Designing a nanobody against an ester cyclase from Streptomyces albus

This site on the Streptomyces albus ester cyclase posed a problem of mixed chemistry. Its helices and strands presented aliphatic and aromatic side chains alongside acids, hydroxyls and exposed backbone. Covering nonpolar surface is generally favorable, but burying a polar group costs energy unless a new partner replaces the water it loses.

The target sequence was: MNDRRFSDLDESVQDELTYNDKVLTRQEYADMIAADIKAVPDLRFDAHLLLTDDDIVACRLWFDCTPTGTLFGQTPTGRRISFGEHVFYRFRAGRIAQVWSLIDRDAVATQLTG

The starting nanobody was: QVQLVEYGGGSVQAGGYLRLSCVASGSLDNVLEMGWYRQAPGKERELVASITNDGITKYADSVKGRFTISRDNAKNTVYLQMNSLKPEDTAVYYCAALKHGYFLRYYWGQGTQVTVSS

The predicted pose of the binder on its target:
Amino acid sequence: MNDRRFSDLDESVQDELTYNDKVLTRQEYADMIAADIKAVPDLRFDAHLLLTDDDIVACRLWFDCTPTGTLFGQTPTGRRISFGEHVFYRFRAGRIAQVWSLIDRDAVATQLTG
Amino acid sequence: QVQLVEYGGGSVQAGGYLRLSCVASGSLDNVLEMGWYRQAPGKERELVASITNDGITKYADSVKGRFTISRDNAKNTVYLQMNSLKPEDTAVYYCAALKHGYFLRYYWGQGTQVTVSS
Repeated sequence: MNDRRFSDLDESVQDELTYNDKVLTRQEYADMIAADIKAVPDLRFDAHLLLTDDDIVACRLWFDCTPTGTLFGQTPTGRRISFGEHVFYRFRAGRIAQVWSLIDRDAVATQLTG
Repeated sequence: QVQLVEYGGGSVQAGGYLRLSCVASGSLDNVLEMGWYRQAPGKERELVASITNDGITKYADSVKGRFTISRDNAKNTVYLQMNSLKPEDTAVYYCAALKHGYFLRYYWGQGTQVTVSS
């Protein structure tokens, strides 16, 4: 699953990109995503809102999962949680060049301890 | 994995009409927008029309009032009705789907040729 999913990354993501204003390589971006997937093997999400303008895409994601590993600095507790993410993508030559991601980390922390 | 197959391309005289269709298959969860792009020889690929899963449409200025995008969710199909065709509409037309998997990605069809003769 992981190997097949990341084989398309060079067609979709620039060699280097910014993620929340920090420069990452394509592989560092992939590694970050893979770590999140590992922490939440039952991850489900819906994209609710899509806005597009030229090379910018903005969307809202809604997540539902039961973490089994550390997620956003929070230790798993066996609780099922749900939380939102707002994300902006800028594309360059058809590939992701910038990502701005804001995740509701307070919602995650509250639900895991709650 | 999203697979897109275009149908309905061909040759017509100026002032004519064509209807393109694009059938989507595979993993269609979180496909947020589908649309049509075109590429003429020596030019960059450009947006023609798109439609979101909520039914919001966008059109390039050059096709407004002549082209109409629509979708049939039961058939996973997006249509482009092209009326009042002009020679400058000659291009390869590509179906596109914008899906959010672990990251946002465009999926593309193979393209279908549209040729408009004067």

All structures and binding outcomes here were computational estimates, and none was measured. Residues are numbered sequentially along each chain, not by an antibody scheme. Each mutant was compared with the parent sequence, the best design up to that point.

1. On this prediction, H100->L in CDR3 would make binding stronger. Histidine had lain against target L61 and Y89, hydrogen bonding to the latter. Leucine kept L61 and reached target F45, D46 and A47, suggesting that a nonpolar side chain suited this strand surface. Elsewhere, binder Y102 gained target F45 and binder R105 a hydrogen bond to target S12, while binder N30 lost its backbone hydrogen bonds and binder L104 left target F91. The change was carried forward.

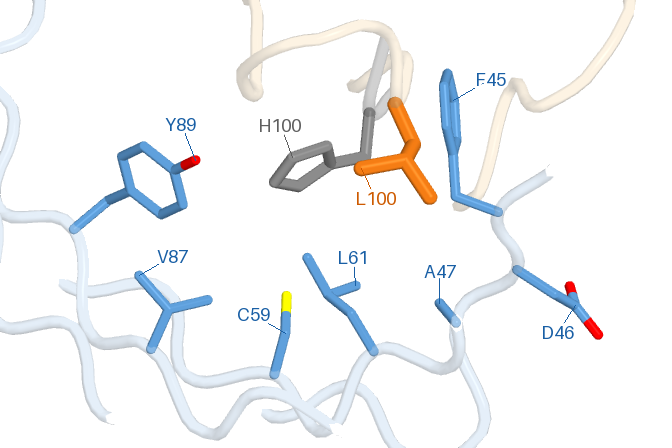
H100->L is shown near target F45, A47, L61 and Y89, with the old side chain gray, the new one orange and target residues blue. Dashes in these pictures mark polar contacts in a single prediction; only those that persist from model to model count as bonds in the text.

2. Applied to the parent sequence, L98->F in CDR3 was predicted to disfavor binding severely. Leucine had rested on target V57, whereas the mutant could not be placed reliably on the target. The ring may have been too bulky, although there were no dependable contacts to confirm this. Leucine stayed.

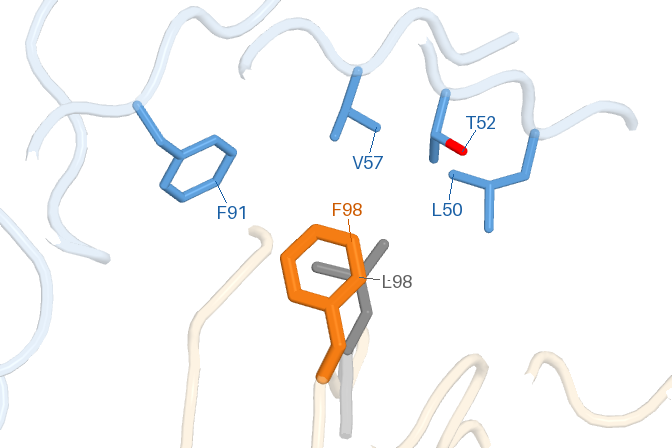
L98->F is shown with target L50, T52, V57 and F91.

3. With Y102->W in CDR3, the binder was expected to track the parent sequence closely. Tyrosine had touched target I37, L43 and F45. Tryptophan added target I33, D36 and V40, and binder R105 formed a salt bridge with target E11. The wider contact brought no evident advantage, and the change was not kept.

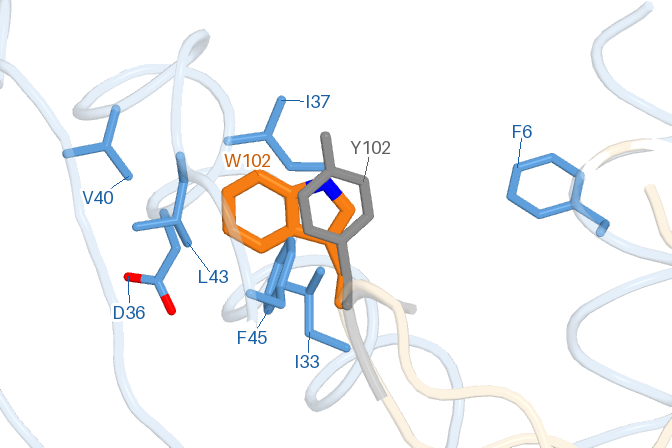
Y102->W is shown with target I33, D36, I37, V40, L43 and F45.

4. The computed binding call for Y102->R was a loss. Of the tyrosine's partners, arginine retained only target I37. Binder L100 also lost target D46, though binder L104 regained target F91. A flexible, charged side chain probably covered this nonpolar patch less well than a ring, and tyrosine remained.

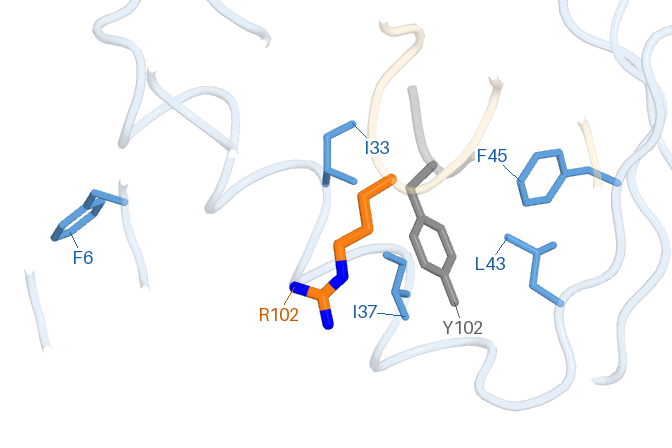
Y102->R is shown with target I37, L43 and F45.

5. As modelled, R105->Y in CDR3 would make binding weaker. Arginine had both leaned on target S12 and hydrogen bonded to it, while tyrosine kept the contact without the bond. Losing that bond, or a positive charge near an acidic helix, may have mattered in this parent sequence. The change was dropped.

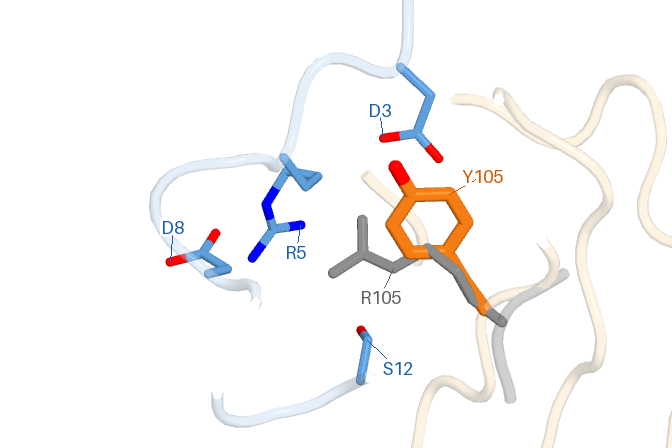
R105->Y is shown with target D3, R5, D8 and S12.

6. Applied to the parent sequence, L32->E in CDR1 was predicted to be binding-neutral. Leucine had met target A47 and L50. Glutamate held only L50, and binder L104 picked up target F91. The position may have been exposed enough for the carboxylate to stay in water. Leucine was retained.

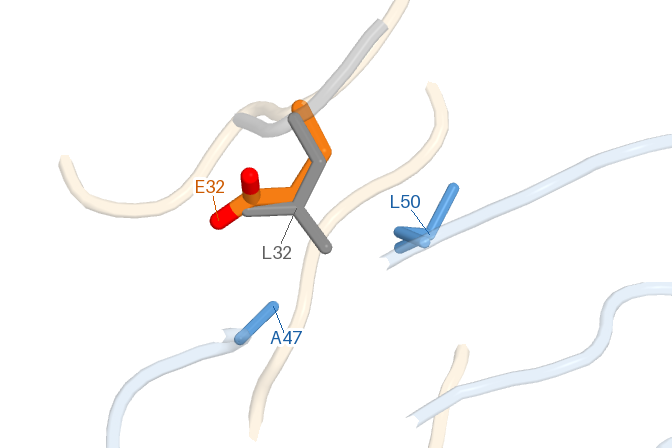
L32->E is shown with target A47 and L50.

7. As long as L100->Q was included, the binder was expected to underperform the parent sequence. Glutamine kept target L61 but gave up F45, D46 and A47. Binder R105 lost its hydrogen bond to target S12, while binder L104 gained target F91. Both polar residues at position 100, histidine and glutamine, thus fared worse than leucine, which implied a preference for nonpolar packing. Leucine stayed.

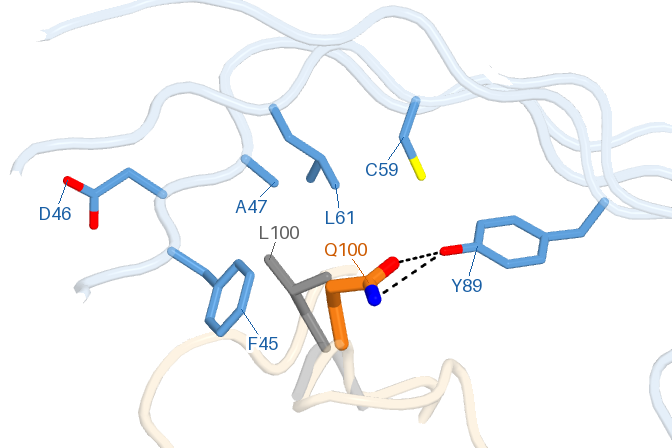
L100->Q is shown with target F45, D46, A47 and L61.

8. The predicted binding call for K58->N in CDR2 was a gain. Lysine had hydrogen bonded to the backbone of target T52, whereas asparagine sat against target D53. The binder also settled differently, bringing its E33 to target T52 and its framework residues R45 and L47 to target A93 and D54, respectively. The shorter side chain may have allowed a closer approach, outweighing the loss of a positive charge beside target aspartates. This mutant became the parent sequence.

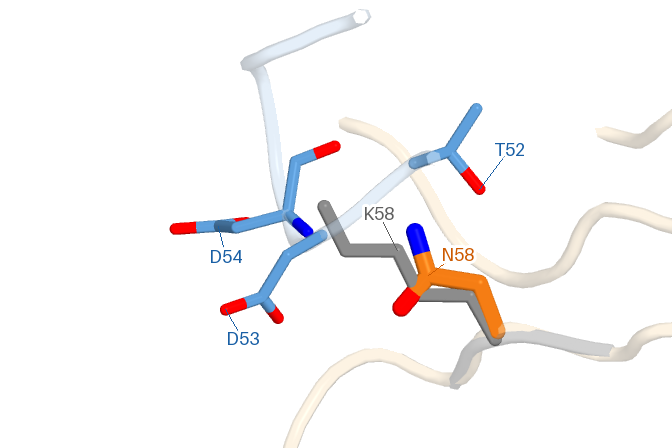
K58->N is shown with target T52, D53 and D54, the old binder laid onto the new pose.

9. On this prediction, F103->P in CDR3 would leave binding about the same. Proline kept the phenylalanine's contacts with target L9, Y29 and I33 and added Y89 and I96. Binder Y102 gained a hydrogen bond to target D36, but binder L100 lost target L61. A compact nonpolar ring apparently served as well as an aromatic one. The change was not adopted.

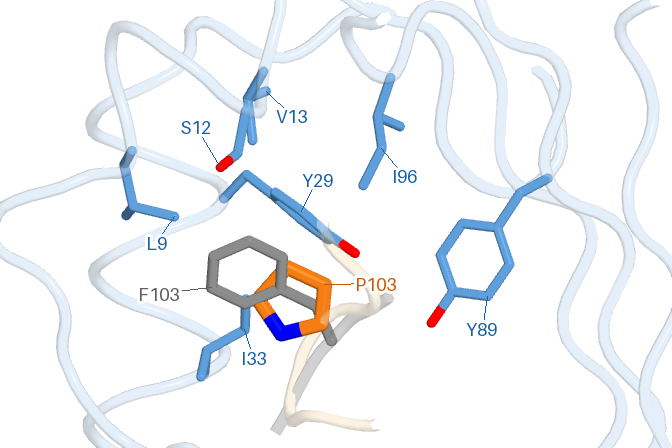
F103->P is shown with target L9, Y29, I33, Y89 and I96.

10. Introduced into the parent sequence, N30->Q in CDR1 was computed to be binding-neutral. Asparagine had only grazed target F45 and D46, and the longer glutamine reached a hydrogen bond with the F45 backbone. Such a bond may merely repay the cost of displacing water. Asparagine remained.

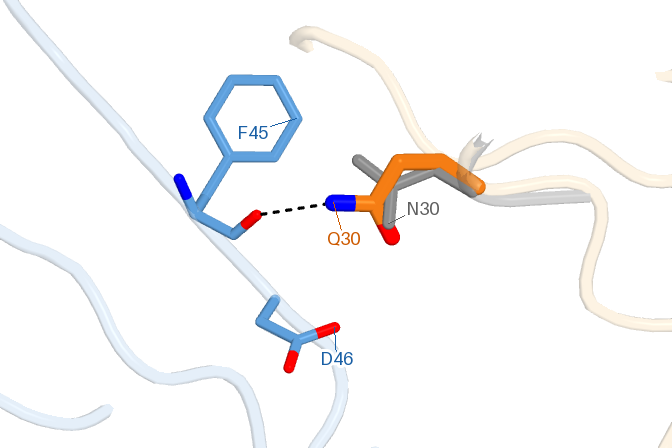
N30->Q is shown with target F45 and D46.

11. With Y102->F included, the binder was predicted to stay level with the parent sequence. Phenylalanine kept target I37 and L43 and exchanged F45 for I33. Read alongside the tryptophan and arginine mutants, this suggested that the position favored an aromatic ring and could spare the hydroxyl. Tyrosine was kept.

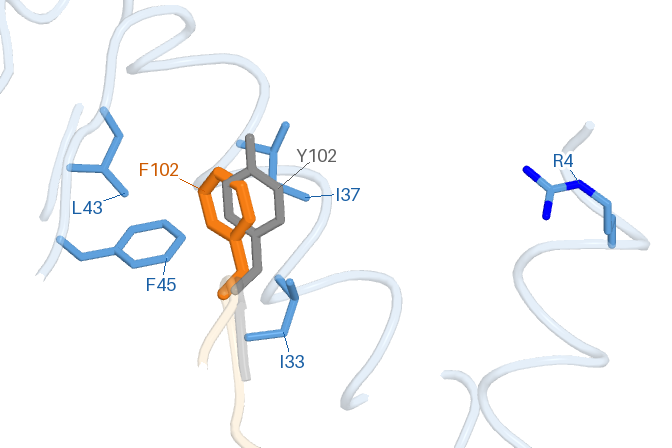
Y102->F is shown with target I33, I37, L43 and F45.

12. The modelled binding call for E33->L in CDR1 was a gain. Glutamate had touched and hydrogen bonded to target T52, whereas leucine only brushed target L50 and T52. The contacts did not explain the improvement. One possibility was that leucine avoided the cost of partly burying a charge near the acidic stretch from target D53 to D55. The change was carried forward.

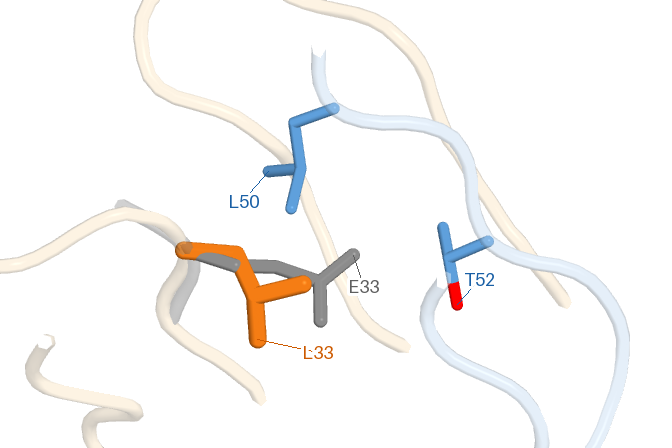
E33->L is shown with target L50 and T52.

13. On this prediction, L98->V would make binding much weaker. Leucine had by now spanned target V57 and F91, but valine made no lasting contact. Binder L100 lost target A47 and binder R105 its bond to target S12, and new contacts from binder Y102 and L104 did not compensate. Since both a larger and a smaller nonpolar residue fared badly, position 98 seemed to depend on leucine's length and shape. The change was dropped.

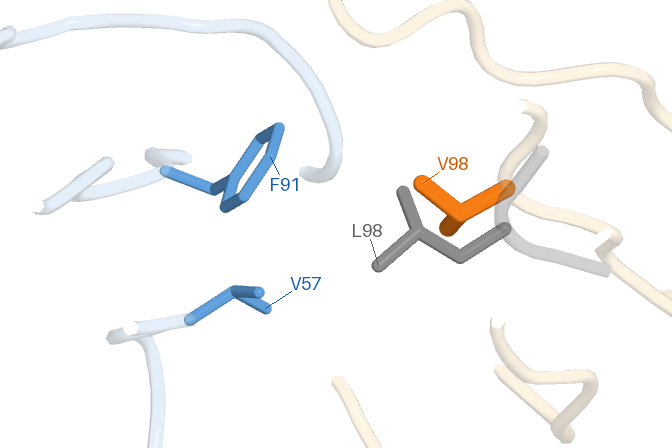
L98->V is shown with target V57 and F91.

14. Applied to the parent sequence, G101->F in CDR3 was predicted to be binding-neutral. Glycine had scarcely reached target F45, while phenylalanine lay against both F45 and target R5. Binder R45 and W108 gained hydrogen bonds to the target backbone, but binder E44 lost target A93 and binder L100 lost target A47. These shifts may have cancelled out, and glycine stayed.

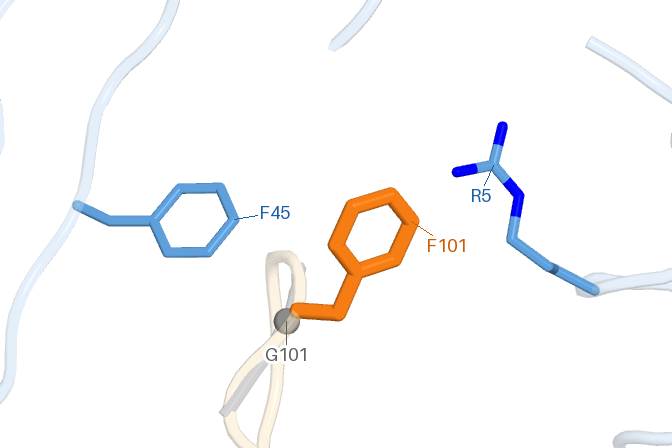
G101->F is shown with target R5 and F45.

15. Carrying R105->T, the binder was expected to track the parent sequence closely. Threonine lost the hydrogen bond to target S12 and only skimmed that residue. Binder L104 gained target F91 and binder E44 lost target A93, while binder R45 bonded to the A93 backbone but approached the like charge of target R95. The S12 bond appeared dispensable in this setting, though arginine was retained.

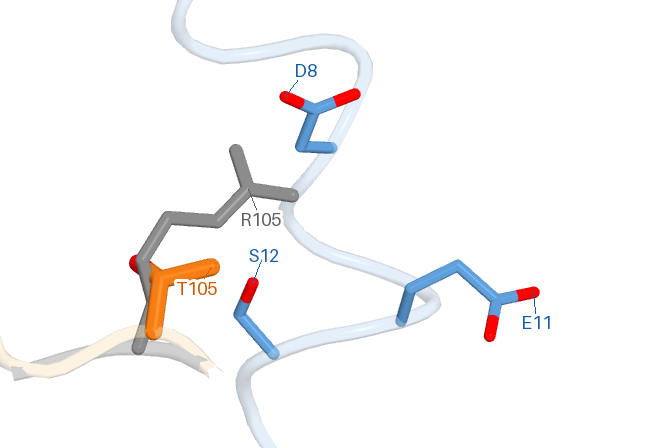
R105->T is shown with target D8, E11 and S12.

16. The computed binding call for R105->Y, now made in the later parent sequence, was no change. Tyrosine traded the hydrogen bond with target S12 for one with target D3. Binder R45 again bonded to the backbone of target A93, and binder L104 met target F91. The same change had weakened predicted binding in mutant 5, where no replacement bond formed, so its effect probably depended on the surrounding interface. It was not kept.

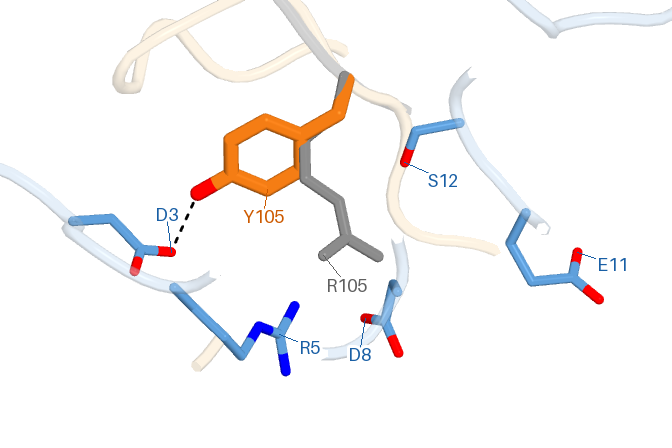
R105->Y is shown with target D3, R5, D8, E11 and S12.

The best design was mutant 12, which carried E33->L/K58->N/H100->L. It was predicted to bind far better than the starting nanobody, and its interface was modelled with confidence.

Its sequence was: QVQLVEYGGGSVQAGGYLRLSCVASGSLDNVLLMGWYRQAPGKERELVASITNDGITNYADSVKGRFTISRDNAKNTVYLQMNSLKPEDTAVYYCAALKLGYFLRYYWGQGTQVTVSS

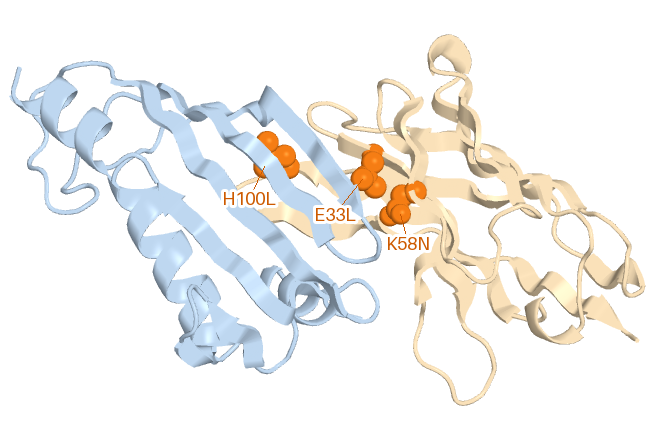
The final complex is shown with the target pale blue, the binder pale orange and the side chains that differ from the start as orange spheres.

For this target, the predictions favored a nonpolar CDR3 core. Binder L98, against target V57 and F91, was the most sensitive position tested, and binder L100 covered target F45, D46, A47 and L61. An aromatic residue suited binder position 102 beside target I37 and L43, while phenylalanine or proline served at 103 against target L9, Y29 and I33. Binder L104, Y106 and several framework residues extended the interface but were never varied. Outside the core, the predictions preferred a short, neutral amide at binder position 58, beside target D53 and D54, and leucine over glutamate at 33.

The predictions disfavored resizing binder L98, placing a polar residue at 100, or putting arginine at 102. Arginine at 105 was never bettered, although its value varied with the parent sequence. Extra contacts from positions 30, 101, 102 and 103 brought no predicted gain, so matching each side chain's shape and polarity to its surroundings appeared to matter more than touching more of the target.